# Antibody Fv variants against human Protein FAN

The target is human Protein FAN (NSMAF).

Target sequence: NISEKLHMECKAEMVTPLVTNPGHVCITDTNLYFQPLNGYPKPVVQITLQDVRRIYKRRHGLMPLGLEVFCTEDDLCSDIYLKFYEPQDRDDLYFYIA

Starting Fv, numbered sequentially along each chain: VH: EVQLVESGGGLVQPGGSLRLSCAASGFTFSSYYMNWVRQAPGKGLEWVSAISGSYGSTYYADSVKGRFTISRDNSKNTLYLQMNSLRAEDTAVYYCAKGHEVGDTFEFDYWGQGTMVTVSS VL: DIQMTQSPSSLSASVGDRVTITCRASQSISDYLNWYQQKPGKAPKLLIYAASSLQSGVPSRFSGSGSGTDFTLTISSLQPEDFATYYCQQQMRYLTFGQGTRLEIK

Structure prediction before any mutation:
Amino acid sequence: NISEKLHMECKAEMVTPLVTNPGHVCITDTNLYFQPLNGYPKPVVQITLQDVRRIYKRRHGLMPLGLEVFCTEDDLCSDIYLKFYEPQDRDDLYFYIA
Amino acid sequence: EVQLVESGGGLVQPGGSLRLSCAASGFTFSSYYMNWVRQAPGKGLEWVSAISGSYGSTYYADSVKGRFTISRDNSKNTLYLQMNSLRAEDTAVYYCAKGHEVGDTFEFDYWGQGTMVTVSS
Amino acid sequence: DIQMTQSPSSLSASVGDRVTITCRASQSISDYLNWYQQKPGKAPKLLIYAASSLQSGVPSRFSGSGSGTDFTLTISSLQPEDFATYYCQQQMRYLTFGQGTRLEIK
């Protein structure tokens, strides 16, 4: 009886030590998703909001565009870093999760 | 209780060097951006430099870039500012300041008492 | 570089007065604007963050408003302890402070 309710969707990049992957962030009442753009080989990233242990606003360059999400579980959740194109999108996602 | 205590100020000749320290307690030091803000006598506030938490990304105002180096030692809960090639316009009280929230805030909710740096011949 | 201009540079007021101080940014900073109070010989104290959010422990007579380029700090009924210098500060790109507004007893 449960369908996820979409809260917001925006463009962003997932930043890793090796690569930066452009795509879309989508957040629902239960999950955070990152969908890479077509042609990128990475799978969709899904993080259950209940598994998020810490979230930090970060400066990317000189602008308030970064969001670092820490998931501290034994084997399923990895930390991610999102870079947004607009400060408002970063802030909206932060306040929804926080 | 959050406390920030600056030290290392003093009188120095132009072209000289000085190293400021800020001892921090009462919060998880490694989680917060730490900042230096200065105030020349009778003048307003000027942000000088910031350093992020565990990874140590650094940021500088144009007026000090290339001359000042911010650093931190998370094992000692201490923030530093190495000031080289000092000039008269660097004369100020230097404050250590902590952001309001963990991560990336420059809304400074706690400040130290300041340490005076005087650059004079 | 984002410049912050405060107005007025100084003003005199009496206990009980409503006081308004303004701050203008040279380009839009959304709501990335903070207000500080500084008394002589003391470090600044954060009053307002995010343009309008009141910092814990700050009396409710202080309020902030504005977005974009024009911001206002209001003290609804001035108290003796409110005589100080007030600074705005943007944090959209690095950060810069306004030049300050000195509030003096009339």
């Amino acid at each position: 009886n449960i369908s996820e309710k979409l809260h917001m969707e925006c463009k962003a990049e997932m930043v890793t030590p090796l690569v930066t992957n452009p795509g879309h962030v989508c957040i629902t009442d239960t999950n955070l998703y990152f969908q890479p753009l077509n042609g990128y080989p990475k799978p969709v990233v899904q993080i259950t909001l209940q598994d998020v242990r810490r979230i930090y606003k970060r400066r990317h360059g000189l602008m308030p565009l970064g969001l670092e999400v820490f998931c501290t579980e034994d084997d399923l959740c990895s930390d991610i870093y999102l870079k947004f194109y607009e400060p408002q999108d970063r802030d909206d996602l932060y306040f929804y999760i926080a | 209780e959050v406390q920030l205590v600056e030290s290392g100020g003093g009188l120095v000749q132009p072209g000289g060097s000085l190293r400021l320290s800020c001892a921090a307690s009462g919060f998880t030091f490694s989680s917060y951006y730490m900042n230096w803000v200065r105030q020349a006598p009778g003048k307003g506030l000027e942000w000088v430099s910031a350093i992020s938490g565990s990874y140590g990304s650094t940021y500088y105002a144009d007026s000090v870039k290339g001359r000042f180096t911010i650093s931190r030692d998370n094992s000692k809960n201490t923030l530093y500012l190495q000031m080289n090639s000092l000039r008269a316009e660097d004369t100020a009280v230097y404050y250590c300041a902590k952001g309001h929230e963990v991560g990336d805030t420059f809304e400074f909710d706690y400040w130290g008492q300041g340490t005076m740096v005087t650059v004079s011949s | 570089d984002i410049q912050m201009t405060q107005s007025p540079s100084s003003l005199s007021a009496s206990v009980g007065d409503r006081v308004t101080i303004t701050c203008r940014a040279s380009q839009s900073i959304s709501d990335y604007l903070n207000w500080y109070q500084q008394k002589p010989g003391k470090a600044p104290k954060l009053l307002i963050y995010a343009a309008s959010s009141l910092q814990s422990g700050v009396p409710s007579r202080f309020s902030g408003s504005g977005s974009g380029t024009d911001f206002t700090l209001t003290i609804s009924s001035l108290q003796p302890e409110d005589f100080a210098t007030y600074y705005c500060q943007q944090q959209m790109r690095y950060l810069t402070f306004g030049q300050g507004t000195r509030l003096e007893i009339k």

All structures and binding changes here come from a prediction model, not from lab measurements.

## Round 1: VH H100F

As far as predicted binding goes, VH H100F in CDR-H3 is neutral. Neither histidine nor phenylalanine makes a steady contact with the target.

The pose does shift. VH Tyr33 and Trp47 settle against target Leu62, while VH Asp104 loses hydrogen bonds to the backbone of target Lys57 and Arg58. The gains and losses may roughly cancel, and the starting design remains the parent sequence.

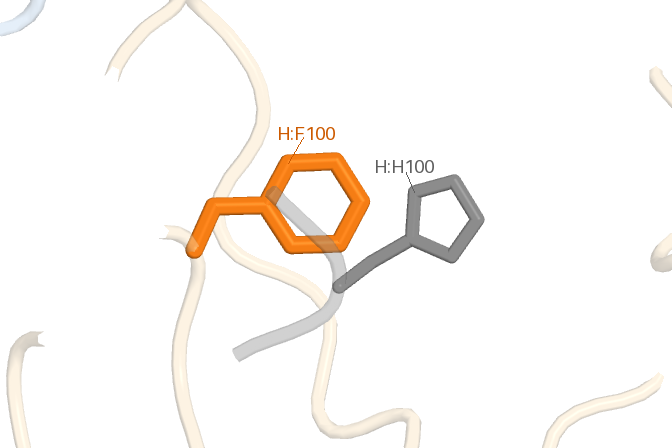
VH H100F, with the old binder laid onto the new pose, the old side chain gray and the new one orange; target residues, blue in close-ups, are too distant to appear. The close-ups each come from a single predicted structure, whose polar contacts are dashed; the description keeps to bonds found in a majority of the models.

## Round 2: VH H100S

Compared with the parent sequence, VH H100S is predicted to bind worse. Serine has no lasting target contact either, but nearby VH Asp104 switches its salt bridge from target Arg59 to Arg58. A ring at this position may help shape the loop in a way that a small side chain cannot. Histidine stays.

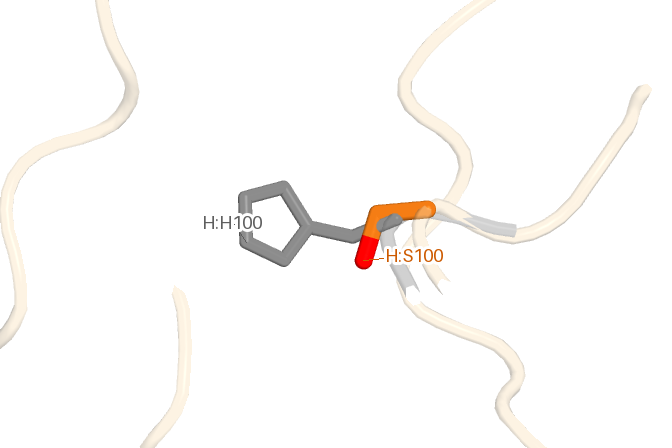
VH H100S, with no target residue near enough to draw.

## Round 3: VH H100Y

For VH H100Y, predicted binding is higher. Where histidine had no stable partner, tyrosine rests against target Arg59 and hydrogen-bonds to the backbone of target Gly61. The pose shifts, bringing VH Tyr33 and Trp47 onto target Leu62.

Phenylalanine produces a similar rearrangement without a benefit, which suggests that the hydroxyl makes the difference by anchoring the ring to the target loop. VH Tyr100 joins the parent sequence.

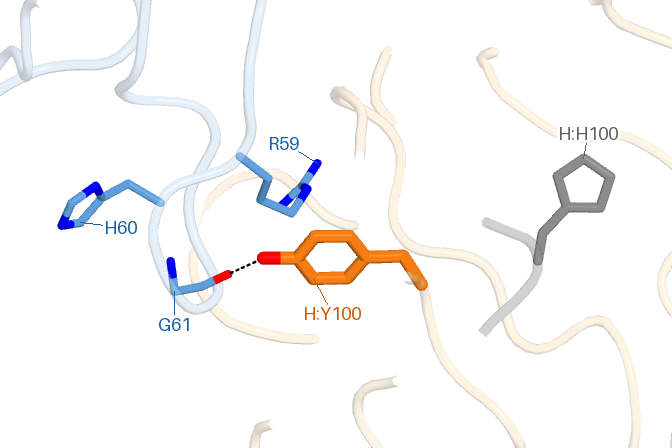
VH H100Y beside target Arg59, His60 and Gly61, with the old binder laid onto the new pose.

## Round 4: VL R93I

With VL R93I in CDR-L3, the modelled binder falls far short of the parent sequence. Arginine lies against target Met63 and forms a salt bridge with target Glu86. Isoleucine keeps the methionine contact but cannot pair with the acid, and VH Tyr100 also loses its contacts. The positive charge probably helps hold the whole Fv in place, and arginine is retained.

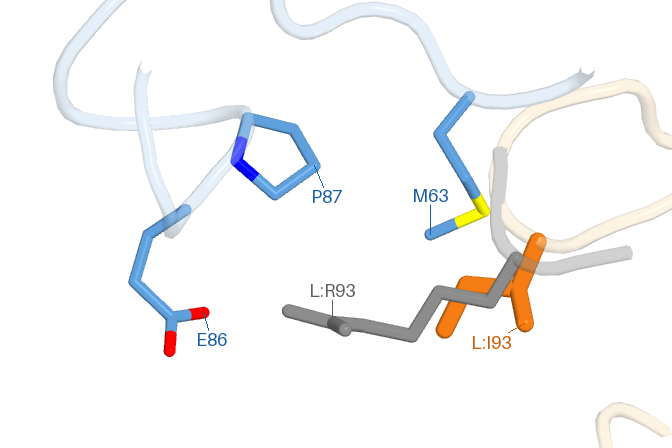
VL R93I with target Met63, Glu86 and Pro87.

## Round 5: VH Y33S

In the VH Y33S variant, the binder's predicted hold on the target is weaker. This CDR-H1 tyrosine covers target Gly61 and Leu62, whereas serine makes no consistent contact. VH Tyr100 disengages too, so the larger side chain may help seat the target loop against CDR-H3. The mutation is dropped.

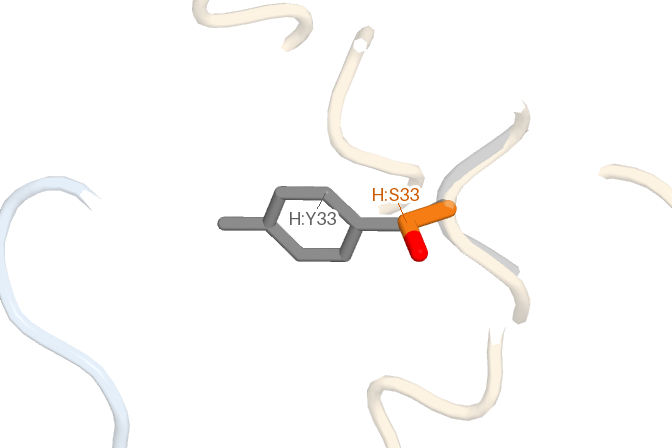
VH Y33S, with the old binder laid onto the new pose and no target residue close enough to show.

## Round 6: VL M92Y

The binder bearing VL M92Y is expected to stick less well than the parent sequence. Methionine and tyrosine both touch Pro87, in a target helix, so the ring gains no new partner for this CDR-L3 position.

Elsewhere, VH Tyr100 loses its contacts and VH Asp104 comes close to target Asp91. Repulsion between those two acids may add to the cost. The parent sequence is unchanged.

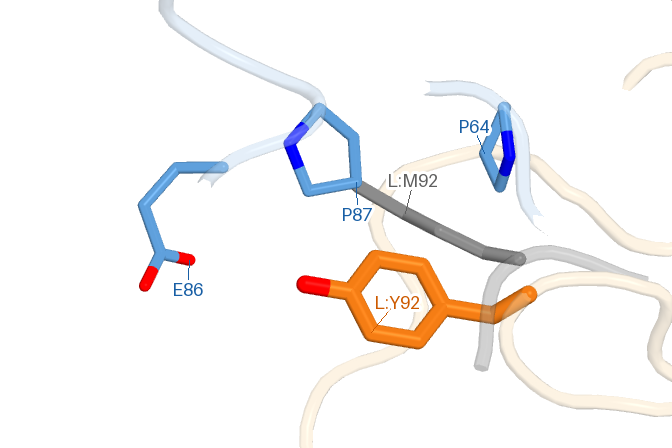
VL M92Y with target Pro64, Glu86 and Pro87.

## Round 7: VL M92W

In terms of predicted binding, VL M92W is beneficial. Methionine reaches only target Pro87, while tryptophan spreads across target Pro64, Pro87, Gln88 and Asp91. VL Tyr94 also gains a backbone-to-backbone hydrogen bond with target Leu62.

Given the tyrosine result, an aromatic ring alone seems insufficient. The broader indole probably fits this helical surface better. VL Trp92 is carried forward.

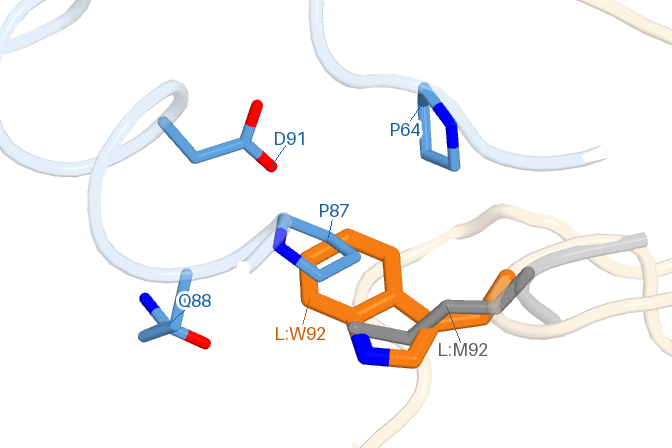
VL M92W with target Pro64, Pro87, Gln88 and Asp91.

## Round 8: VL Q91E

Set against the parent sequence, VL Q91E in CDR-L3 comes out worse in the prediction. Glutamine hydrogen-bonds to target Arg59 through both its backbone and its side chain. Glutamate keeps the backbone bond and forms a salt bridge.

That pairing looks attractive, but VH Tyr100 lets go of target Arg59 and Gly61, and VH Tyr33 also leaves that glycine. The bridge may require a geometry that suits the neighbors poorly. Glutamate is not kept.

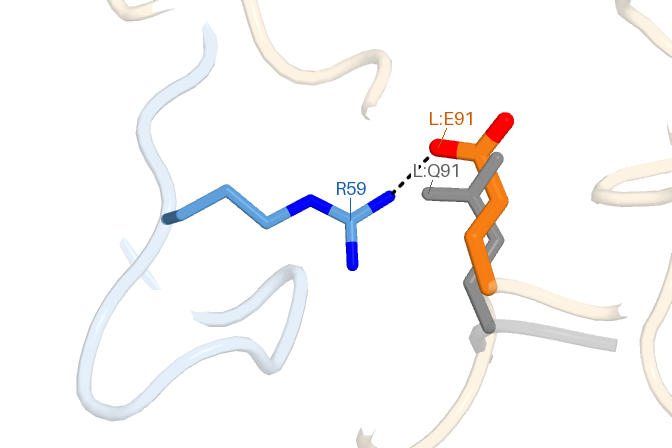
VL Q91E with target Arg59.

## Round 9: VL Q91D

For VL Q91D, computed binding is higher. Aspartate also replaces glutamine's side-chain hydrogen bond with a salt bridge to target Arg59 and preserves the backbone bond, but here the VH Tyr100 contacts survive. VL Tyr94 picks up target Met63, while VL Trp92 gives up target Pro64.

Aspartate is one carbon shorter than glutamate, and it plausibly delivers the charge without disturbing the packing around the arginine. VL Asp91 enters the parent sequence.

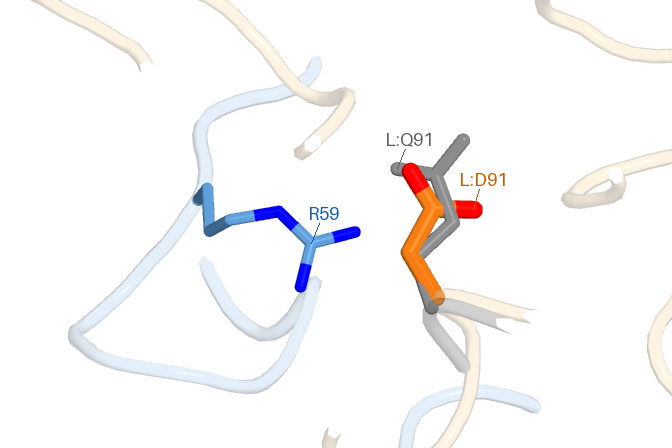
VL Q91D with target Arg59.

## Round 10: VH Y59R

With VH Y59R in CDR-H2, the binder is predicted to underperform the parent sequence by a wide margin. Tyrosine sits against target Leu62, but the arginine variant cannot be placed reliably on the target, so there are no new contacts to interpret. One possibility is that a positive charge is unwelcome beside a leucine in an already basic stretch. Tyrosine stays.

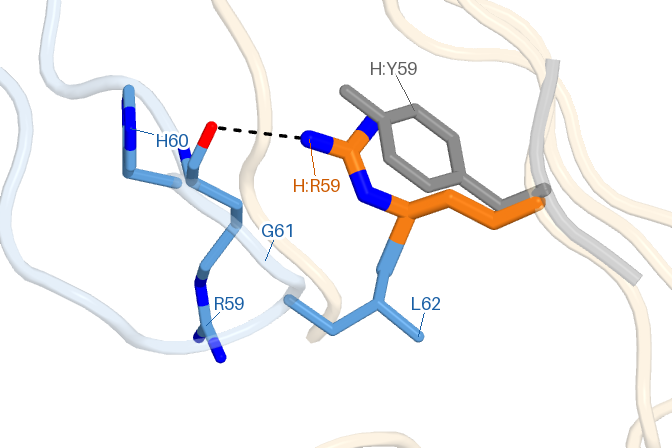
VH Y59R near target Arg59, His60, Gly61 and Leu62, with the old binder laid onto the new pose.

## Round 11: VH F106Y

In the VH F106Y variant, the modelled hold on the target is slightly stronger. Either ring at this CDR-H3 position lies against target Arg59 and Leu62, and the added hydroxyl makes no new bond to the target. The contacts do not explain the small gain. VH Tyr106 is carried forward.

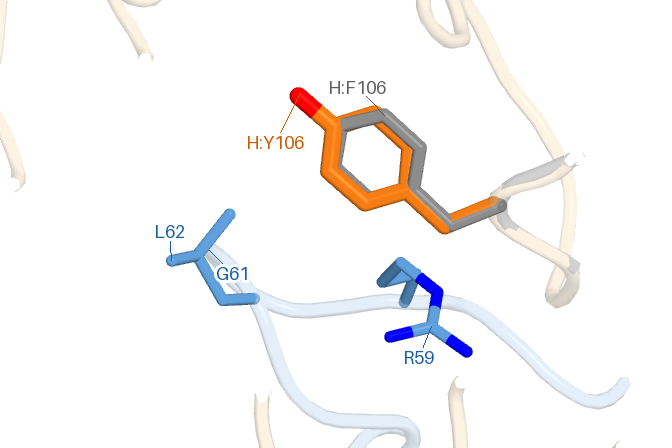
VH F106Y with target Arg59, Gly61 and Leu62.

## Round 12: VH A50W

The binder bearing VH A50W is predicted to stick less well than the parent sequence. This CDR-H2 alanine only grazes target Leu62, while tryptophan presses on both target Gly61 and Leu62.

However, VH Tyr33 loses its contact with that glycine, and VH Tyr100 comes away from the target. The extra bulk seems to compete for a surface that is already well covered, and alanine remains.

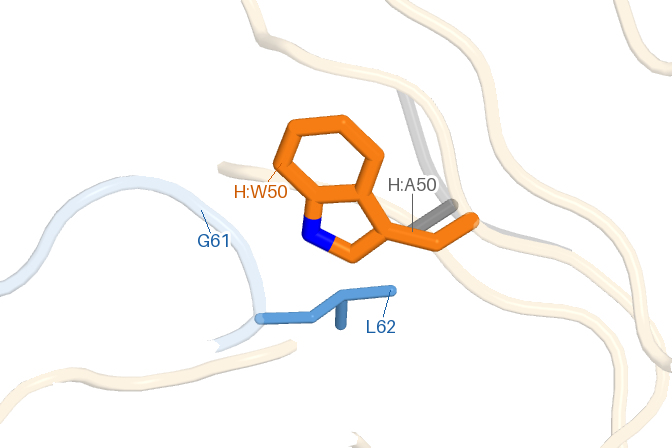
VH A50W with target Gly61 and Leu62.

## Round 13: VH Y33L

As far as computed binding goes, VH Y33L is detrimental. Leucine touches target Gly61 as tyrosine does, yet VH Tyr100 loses its contacts and VH Gly103 loses its backbone hydrogen bond with target Arg59. Together with the serine result, this suggests that tyrosine supports CDR-H3 in a way that a simple hydrophobic contact cannot. The parent sequence keeps VH Tyr33.

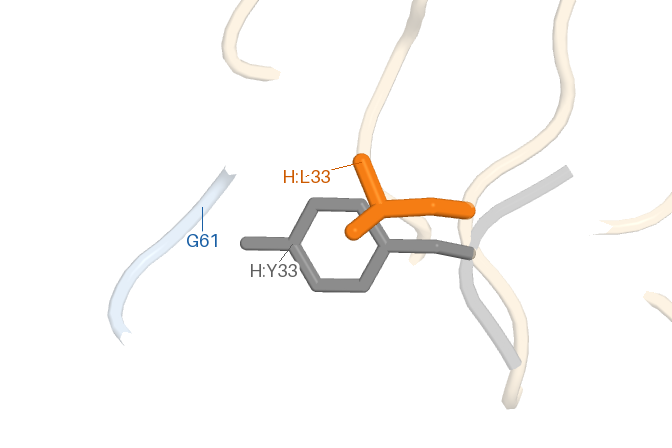
VH Y33L with target Gly61.

## Round 14: VH Y100S

Relative to the parent sequence, VH Y100S is predicted to be far worse. It removes the ring that lies on target Arg59 and the reach needed to bond with target Gly61, and no trustworthy pose emerges. This fits a role for tyrosine as an anchor, and the mutation is discarded.

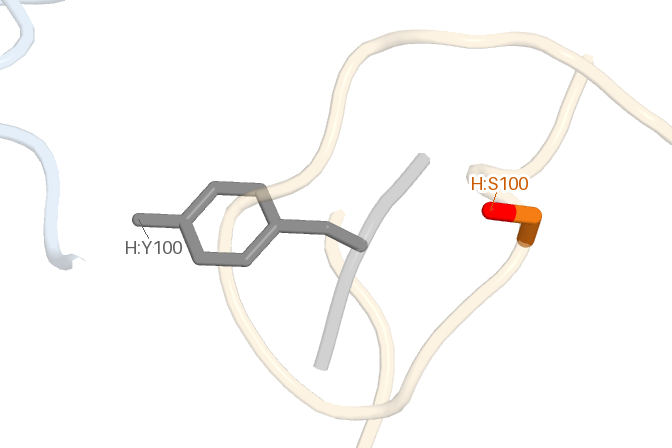
VH Y100S, with the old binder laid onto the new pose and no target residue within drawing range.

## What this target wants from a binder

The best design of the series combines VH H100Y and F106Y with VL Q91D and M92W. It has a confidently modelled interface and is predicted to bind far better than the start.

Final sequence: VH: EVQLVESGGGLVQPGGSLRLSCAASGFTFSSYYMNWVRQAPGKGLEWVSAISGSYGSTYYADSVKGRFTISRDNSKNTLYLQMNSLRAEDTAVYYCAKGYEVGDTYEFDYWGQGTMVTVSS VL: DIQMTQSPSSLSASVGDRVTITCRASQSISDYLNWYQQKPGKAPKLLIYAASSLQSGVPSRFSGSGSGTDFTLTISSLQPEDFATYYCQQDWRYLTFGQGTRLEIK

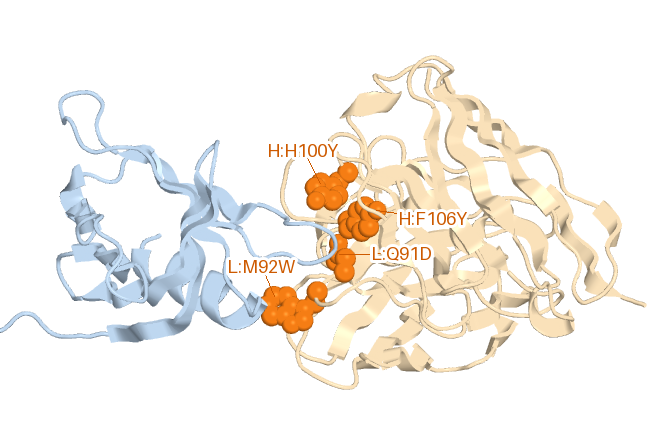
The final complex, with the target pale blue, the binder pale orange and the side chains that differ from the start as orange spheres.

The predictions favor a binder that surrounds the target loop from Arg59 to Pro64 with aromatic side chains. VH position 100 does best with tyrosine, which both contacts target Arg59 and bonds to the target backbone at Gly61. VH Tyr33 covers that glycine, while VH Trp47, VH Tyr59 and VL Tyr94 gather around target Leu62. At VH position 106, tyrosine has a slight edge over phenylalanine.

They also favor well-placed charges: VL Asp91 for target Arg59, and VL Arg93 for target Glu86. VH Asp104 pairs with target Arg90, though no mutation tests that bridge directly. Against the target helix at Pro87, tryptophan is the preferred side chain at VL position 92.

The changes to avoid, by these predictions, are serine at VH 100, serine or leucine at VH 33, tryptophan at VH 50, arginine at VH 59, glutamate at VL 91, tyrosine at VL 92 and isoleucine at VL 93. Several of these keep or add a local contact while VH Tyr100 loses its grip, so a new interaction looks most promising when it leaves that anchor in place.